The target is a DUF86 domain-containing protein from Lunatimonas.

Target sequence: MKKFNDRESLAAVSALLVAVQRSIQYVRENSMEDFFQNEMLREAIFYQLFVISEKIGSVDRFFLDRYDYPWYQLTSFRKLMFNEKFDIRLEAVWQMIEKDFPNLEKTLLLMKSKEFPNRVS

Starting minibinder sequence: MSGLDLSDEQIEEILRIAREIVEENPSEFGKEVSEEDVNRLVSVFGLFVPGPYEEHYEFFKEIYEEILNA

Predicted starting complex, target first:
Amino acid sequence: MKKFNDRESLAAVSALLVAVQRSIQYVRENSMEDFFQNEMLREAIFYQLFVISEKIGSVDRFFLDRYDYPWYQLTSFRKLMFNEKFDIRLEAVWQMIEKDFPNLEKTLLLMKSKEFPNRVS
Amino acid sequence: MSGLDLSDEQIEEILRIAREIVEENPSEFGKEVSEEDVNRLVSVFGLFVPGPYEEHYEFFKEIYEEILNA
């Protein structure tokens, strides 16, 4: 039923927004050098990326397809972040949050306001 | 050989994951090799694979060609 998927999608979009906003805040409050040197900061950021990778799969594709954003990047974090054959590139992660996440935040805010106007689900 | 420093095991894993990404995102990946779709794979794996863009592009073009031929 469409209404069931809408409720789960709204919850997922809301969780995504929190994780994205926290990631942006961590980058704003710290430096890339802090990220390289501070394991607690890295763990906090990686946890947010994990949440993002889990929650994006709970948003109905119907909503994602209506917005121009590379959603496949978000679904890919989980496939690679904990894959023993690869090491995540710390500089690339930092640059993604700094350069790309503000647009992701704008997109998620727009999706939430336009697709879920009552914000109850 | 690509200029990317990848083991045979890493290449096999990239192919497996790239195939999953293409299959899971049919609205984002077409049925023909295109520069746009190859660049989408480049952007995904750029978080994990170091190297210049030109080497990434040529490698992921080959990956995408193999995905479409399967």

All structures and outcomes here are computed rather than measured, with each effect drawn from a comparison of predicted interfaces.

## Candidate 1: R40Q

The thing to know about R40Q is that it leaves predicted binding about level with the reference, meaning the best design so far, here the starting one. In the binder's second helix, R40 rests against target Y72, and glutamine does the same. That contact apparently needs no positive charge. The mutation is not kept.

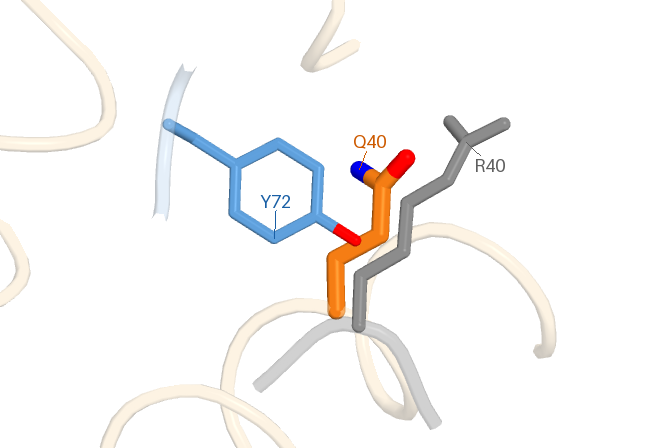
Binder mutation R40Q beside target Y72, with the old side chain in gray, the new one in orange and the target in blue. In every panel, a dashed line is a polar contact in that particular model; a bond that most other predictions lack is treated as absent in the text.

## Candidate 2: E13R, E28M, L47I

Together, E13R, E28M and L47I are likely, relative to the reference, very detrimental to binding. In the binder's first helix, R13 loses the glutamate's hydrogen bond to target N83 and its contact with K85. In the following loop, M28 gives up a salt bridge to target R61. In the second helix, I47 keeps the backbone hydrogen bond to target R89 and the contact with M96, but no longer reaches F77 or A92. Binder I21 also parts from target K79. Any of these losses could matter, and the reference stands.

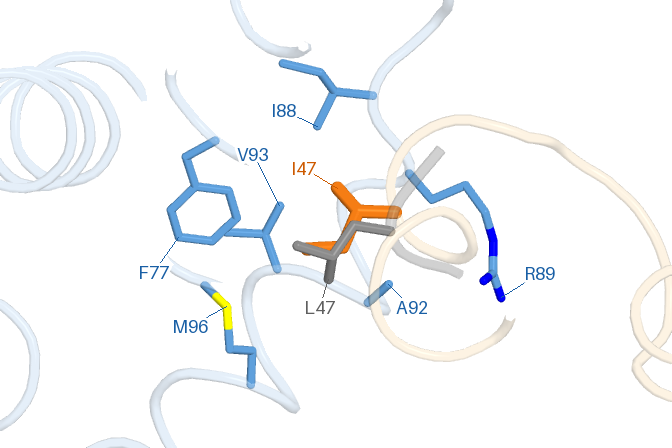
Binder mutation L47I with target F77, I88, R89, A92, V93 and M96.

## Candidate 3: F45R

The predicted binding verdict on F45R is much worsened. F45, in the binder's second helix, lies against target L80. Arginine drops this hydrophobic contact and brings a positive charge close to target R89. Binder F48 also loses target M81 and I88, while binder S43 gains a hydrogen bond to target Y72 and binder L47 reaches target V93. Lost packing and charge repulsion plausibly outweigh those gains, and F45 stays.

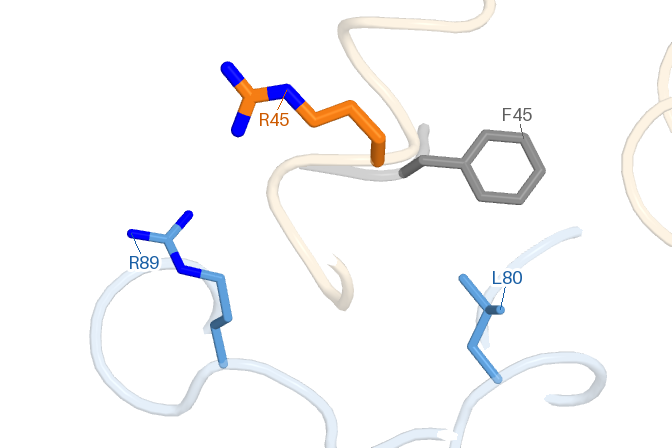
Binder mutation F45R with target L80 and R89.

## Candidate 4: E24L, F29Y, V49Y

Probably, E24L, F29Y and V49Y leave the binder holding the target far less tightly. In the reference, first-helix E24 forms a salt bridge with target K79, loop residue F29 leans on target Y72, and V49, just past the second helix, grazes target R89. The candidate cannot be placed reliably on the target, so there are no new contacts to explain the result. None of the mutations is kept.

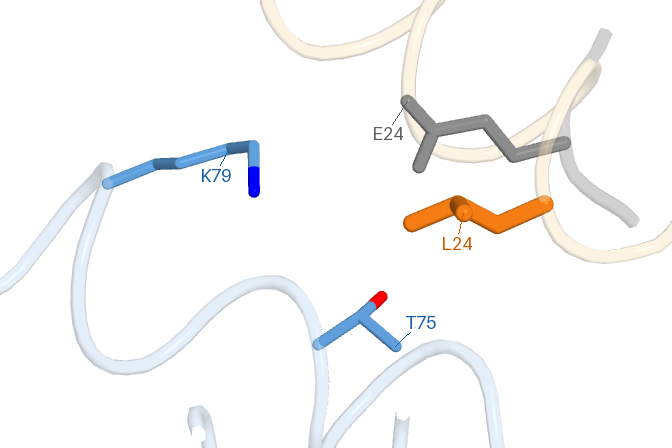
Binder mutation E24L with target T75 and K79.

## Candidate 5: Q10Y, R16L, L47F

What Q10Y, R16L and L47F produce is weaker predicted binding. In the binder's first helix, Y10 still meets target F86 but loses the hydrogen bond to the K85 backbone, and L16 gives up a faint contact with target N83. Binder F47 keeps the leucine's partners, while binder I17 and I21 gain target F86 and S76, respectively. The contacts reveal no clear culprit, and the reference is unchanged.

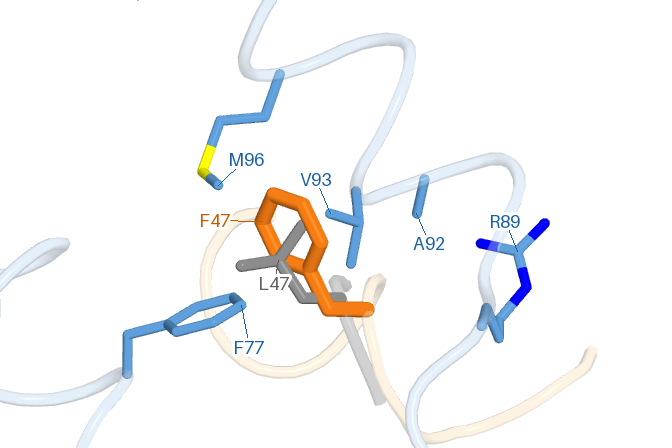
Binder mutation L47F with target F77, R89, A92, V93 and M96.

## Candidate 6: I17V

The thing to know about I17V is that it leaves the modelled interaction essentially alone. At this first-helix position, valine touches target K79 and L80 just as isoleucine does, so the smaller branched side chain seems sufficient. The reference keeps I17.

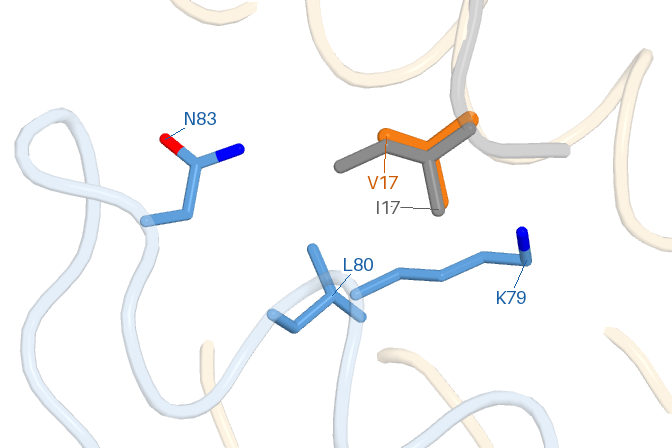
Binder mutation I17V with target K79, L80 and N83.

## Candidate 7: Q10L

Relative to the reference, Q10L is likely neutral for binding. Leucine cannot make the glutamine's hydrogen bond to the target K85 backbone, but it sits against K85 and F86. Binder I17 and I21 again pick up target F86 and S76. The hydrogen bond looks replaceable, which cautions against blaming its loss alone for candidate 5. Q10 stays.

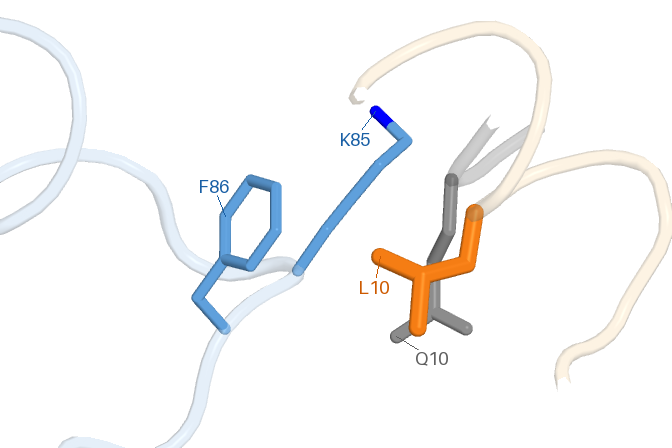
Binder mutation Q10L with target K85 and F86.

## Candidate 8: S43G, V44I, V49I

The computed binding verdict on S43G, V44I and V49I is steady. In the binder's second helix, G43 loses the serine's hydrogen bond to target Q73, and I44 keeps target Y72 but lets go of Q73. Binder I49 only brushes target R89, as valine does. The contacts with Q73 therefore seem to contribute little, unless the mutations offset one another. The set is not carried forward.

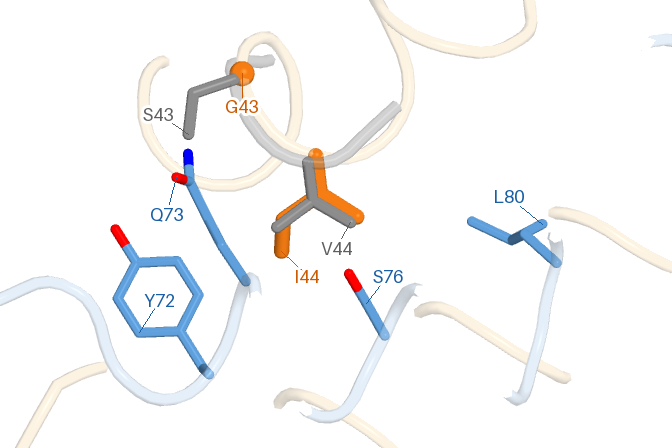
Binder mutations V44I and S43G with target Y72, Q73, S76 and L80.

## Candidate 9: E28Q

Probably, E28Q leaves the binder gripping the target more tightly. In the binder's loop, E28 touches target Y72 and forms a salt bridge with R61, but it also lies near the negative charge of target D65. Glutamine instead hydrogen bonds to the target backbone at Y69, W71 and Y72, and settles against W71 and Y72.

An amide is neutral and can donate hydrogen bonds, which a carboxylate cannot. Relief from repulsion and the new backbone bonds appear to be worth more than the salt bridge. This candidate becomes the reference.

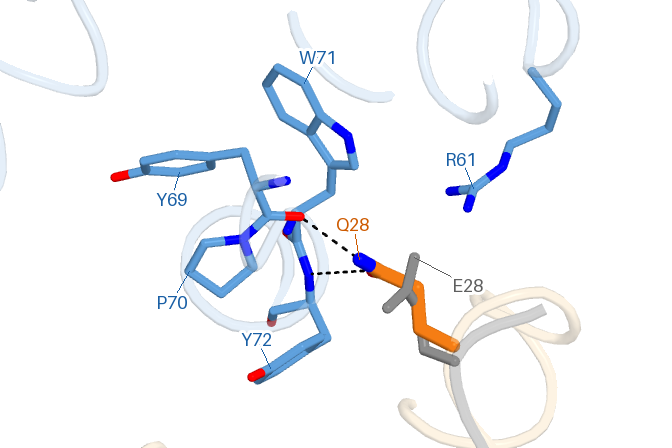
Binder mutation E28Q with target R61, Y69, P70, W71 and Y72.

## Candidate 10: V49I

What V49I produces is practically unaltered predicted binding. In the new reference, binder V49 rests on target F86, whereas isoleucine only skims F86 and R89. This loop contact seems to carry little weight, and the mutation is set aside.

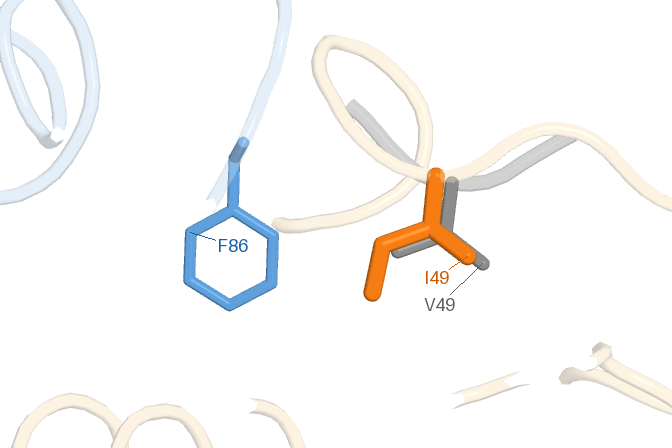
Binder mutation V49I with target F86.

## Candidate 11: L47A

The thing to know about L47A is that it weakens the predicted interaction. The backbone hydrogen bond to target R89 survives, but alanine loses the leucine's contact with target A92, and binder V49 comes away from target F86. A methyl group is presumably too short to cover this hydrophobic patch, so the side chain matters as well as the backbone. L47 stays.

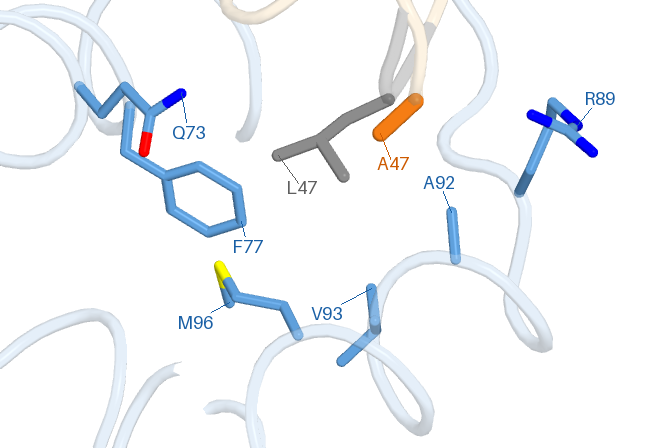
Binder mutation L47A with target Q73, F77, R89, A92, V93 and M96.

## Candidate 12: N25F

N25F is likely, relative to the reference, beneficial for binding. In the binder's loop, N25 hydrogen bonds to target R61 and touches Y72. Phenylalanine gives up that bond but lies against target R61, W71, Y72 and T75, and binder I21 now reaches Y72 too. Burying a ring against aromatic neighbors and an arginine plausibly repays the lost polar contact. The reference now carries both N25F and E28Q.

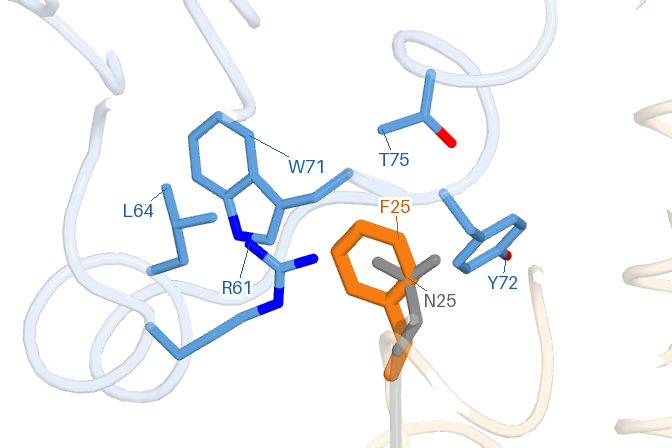
Binder mutation N25F with target R61, L64, W71, Y72 and T75.

## Candidate 13: Q28E

The predicted binding verdict on Q28E, which restores the starting residue, is worsened. Glutamate still touches target Y72, but it loses the hydrogen bond to the Y69 backbone and returns a negative charge to the vicinity of D65. Binder I21 also loses target Y72, and binder S43 its bond to target Q73. The reversal supports the reading of candidate 9, now with F25 present, and Q28 stays.

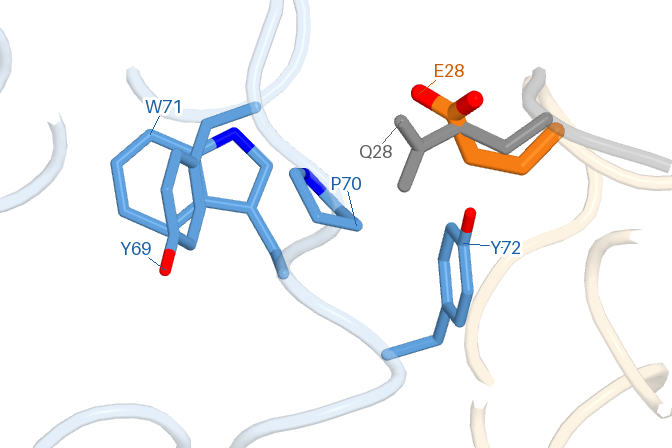
Binder mutation Q28E with target Y69, P70, W71 and Y72.

## Candidate 14: V49I

Probably, V49I leaves the binder attached about as tightly as the current reference. The valine's contact with target F86 gives way to a glancing touch on R89. As in candidate 10, the extra carbon seems to add nothing, and the reference is unchanged.

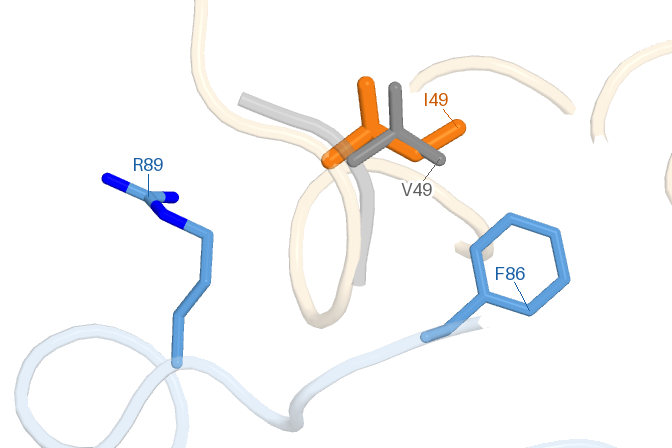
Binder mutation V49I with target F86 and R89.

## Candidate 15: L47M

What L47M produces is much the same computed binding. In this reference, binder L47 contacts target A92 and bonds to the R89 backbone. Methionine keeps both and also reaches target F77, V93 and M96. Wider contact need not mean tighter binding, perhaps because ordering a flexible side chain has a cost. The reference keeps leucine.

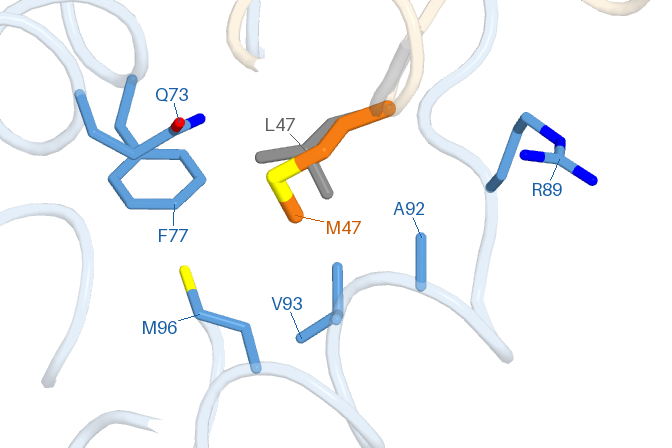
Binder mutation L47M with target Q73, F77, R89, A92, V93 and M96.

## Candidate 16: V33P, D37Y, V49I

The thing to know about V33P, D37Y and V49I is that together they strengthen the predicted interaction. Binder positions 33, in the loop, and 37, in the second helix, make no consistent contact with the target before or after. Binder I49 only skims target F86 and R89, where valine rests on F86. Binder I21 loses target Y72, and binder S43 its hydrogen bond to target Q73.

These contacts do not explain the gain. V49I alone appears neutral, which points toward the other mutations or the combination. Proline might stiffen the loop, but no candidate isolates that effect. All three mutations are kept.

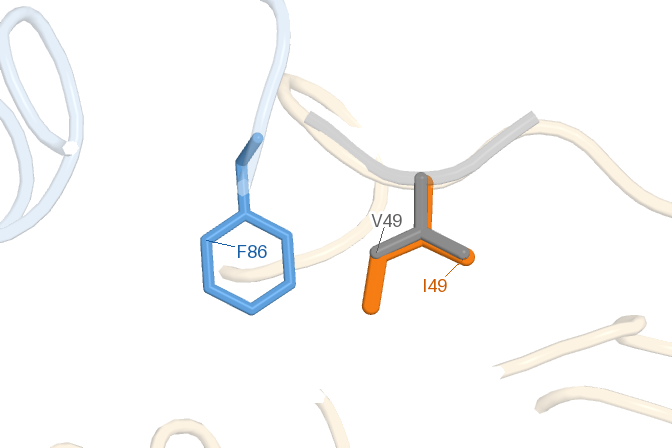
Binder mutation V49I with target F86.

## The resulting design

Candidate 16 is the best design overall, carrying N25F, E28Q, V33P, D37Y and V49I. It is predicted to bind far better than the starting design, and its interface is modelled with confidence.

Final sequence: MSGLDLSDEQIEEILRIAREIVEEFPSQFGKEPSEEYVNRLVSVFGLFIPGPYEEHYEFFKEIYEEILNA

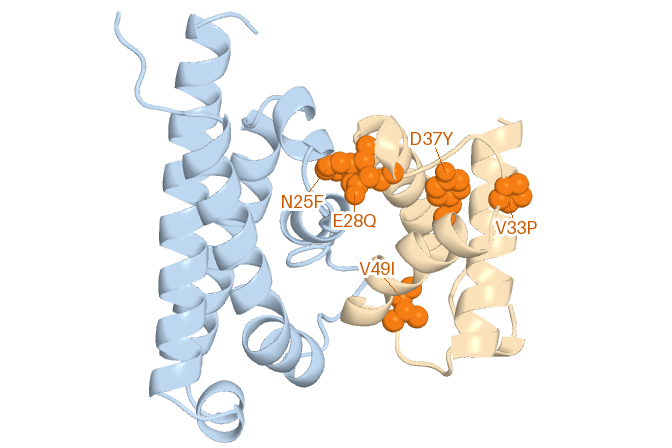
The whole final complex, with the target in pale blue, the binder in pale orange and the side chains that differ from the start as orange spheres.

## What this target wants from a binder

The clearest preferences lie in the binder loop facing target W71 and Y72. The predictions favor an aromatic ring at binder position 25 and a neutral amide at 28 that can bond to the target backbone. They disfavor glutamate at 28, close to target D65.

In the binder's second helix, the predictions favor substantial hydrophobic side chains. F45 and F48 cover target L80, while leucine or methionine at 47 meets the patch around target A92, and the backbone at 46 and 47 bonds to target R89. Arginine at 45 and alanine at 47 are the substitutions to avoid. Isoleucine and phenylalanine at 47 are suspect, but appear only alongside other mutations.

The first helix supplies the other main modelled contacts: E13 bonds to target N83, I14 and I17 provide hydrophobic cover for target F86 and L80, and E20 and E24 pair with target K79. Keeping E13 and E24 is prudent, although neither is tested alone. The predictions tolerate the single substitutions tried at binder positions 10, 17, 40 and 49, and they favor P33, Y37 and I49 as a set, for reasons the contacts leave open.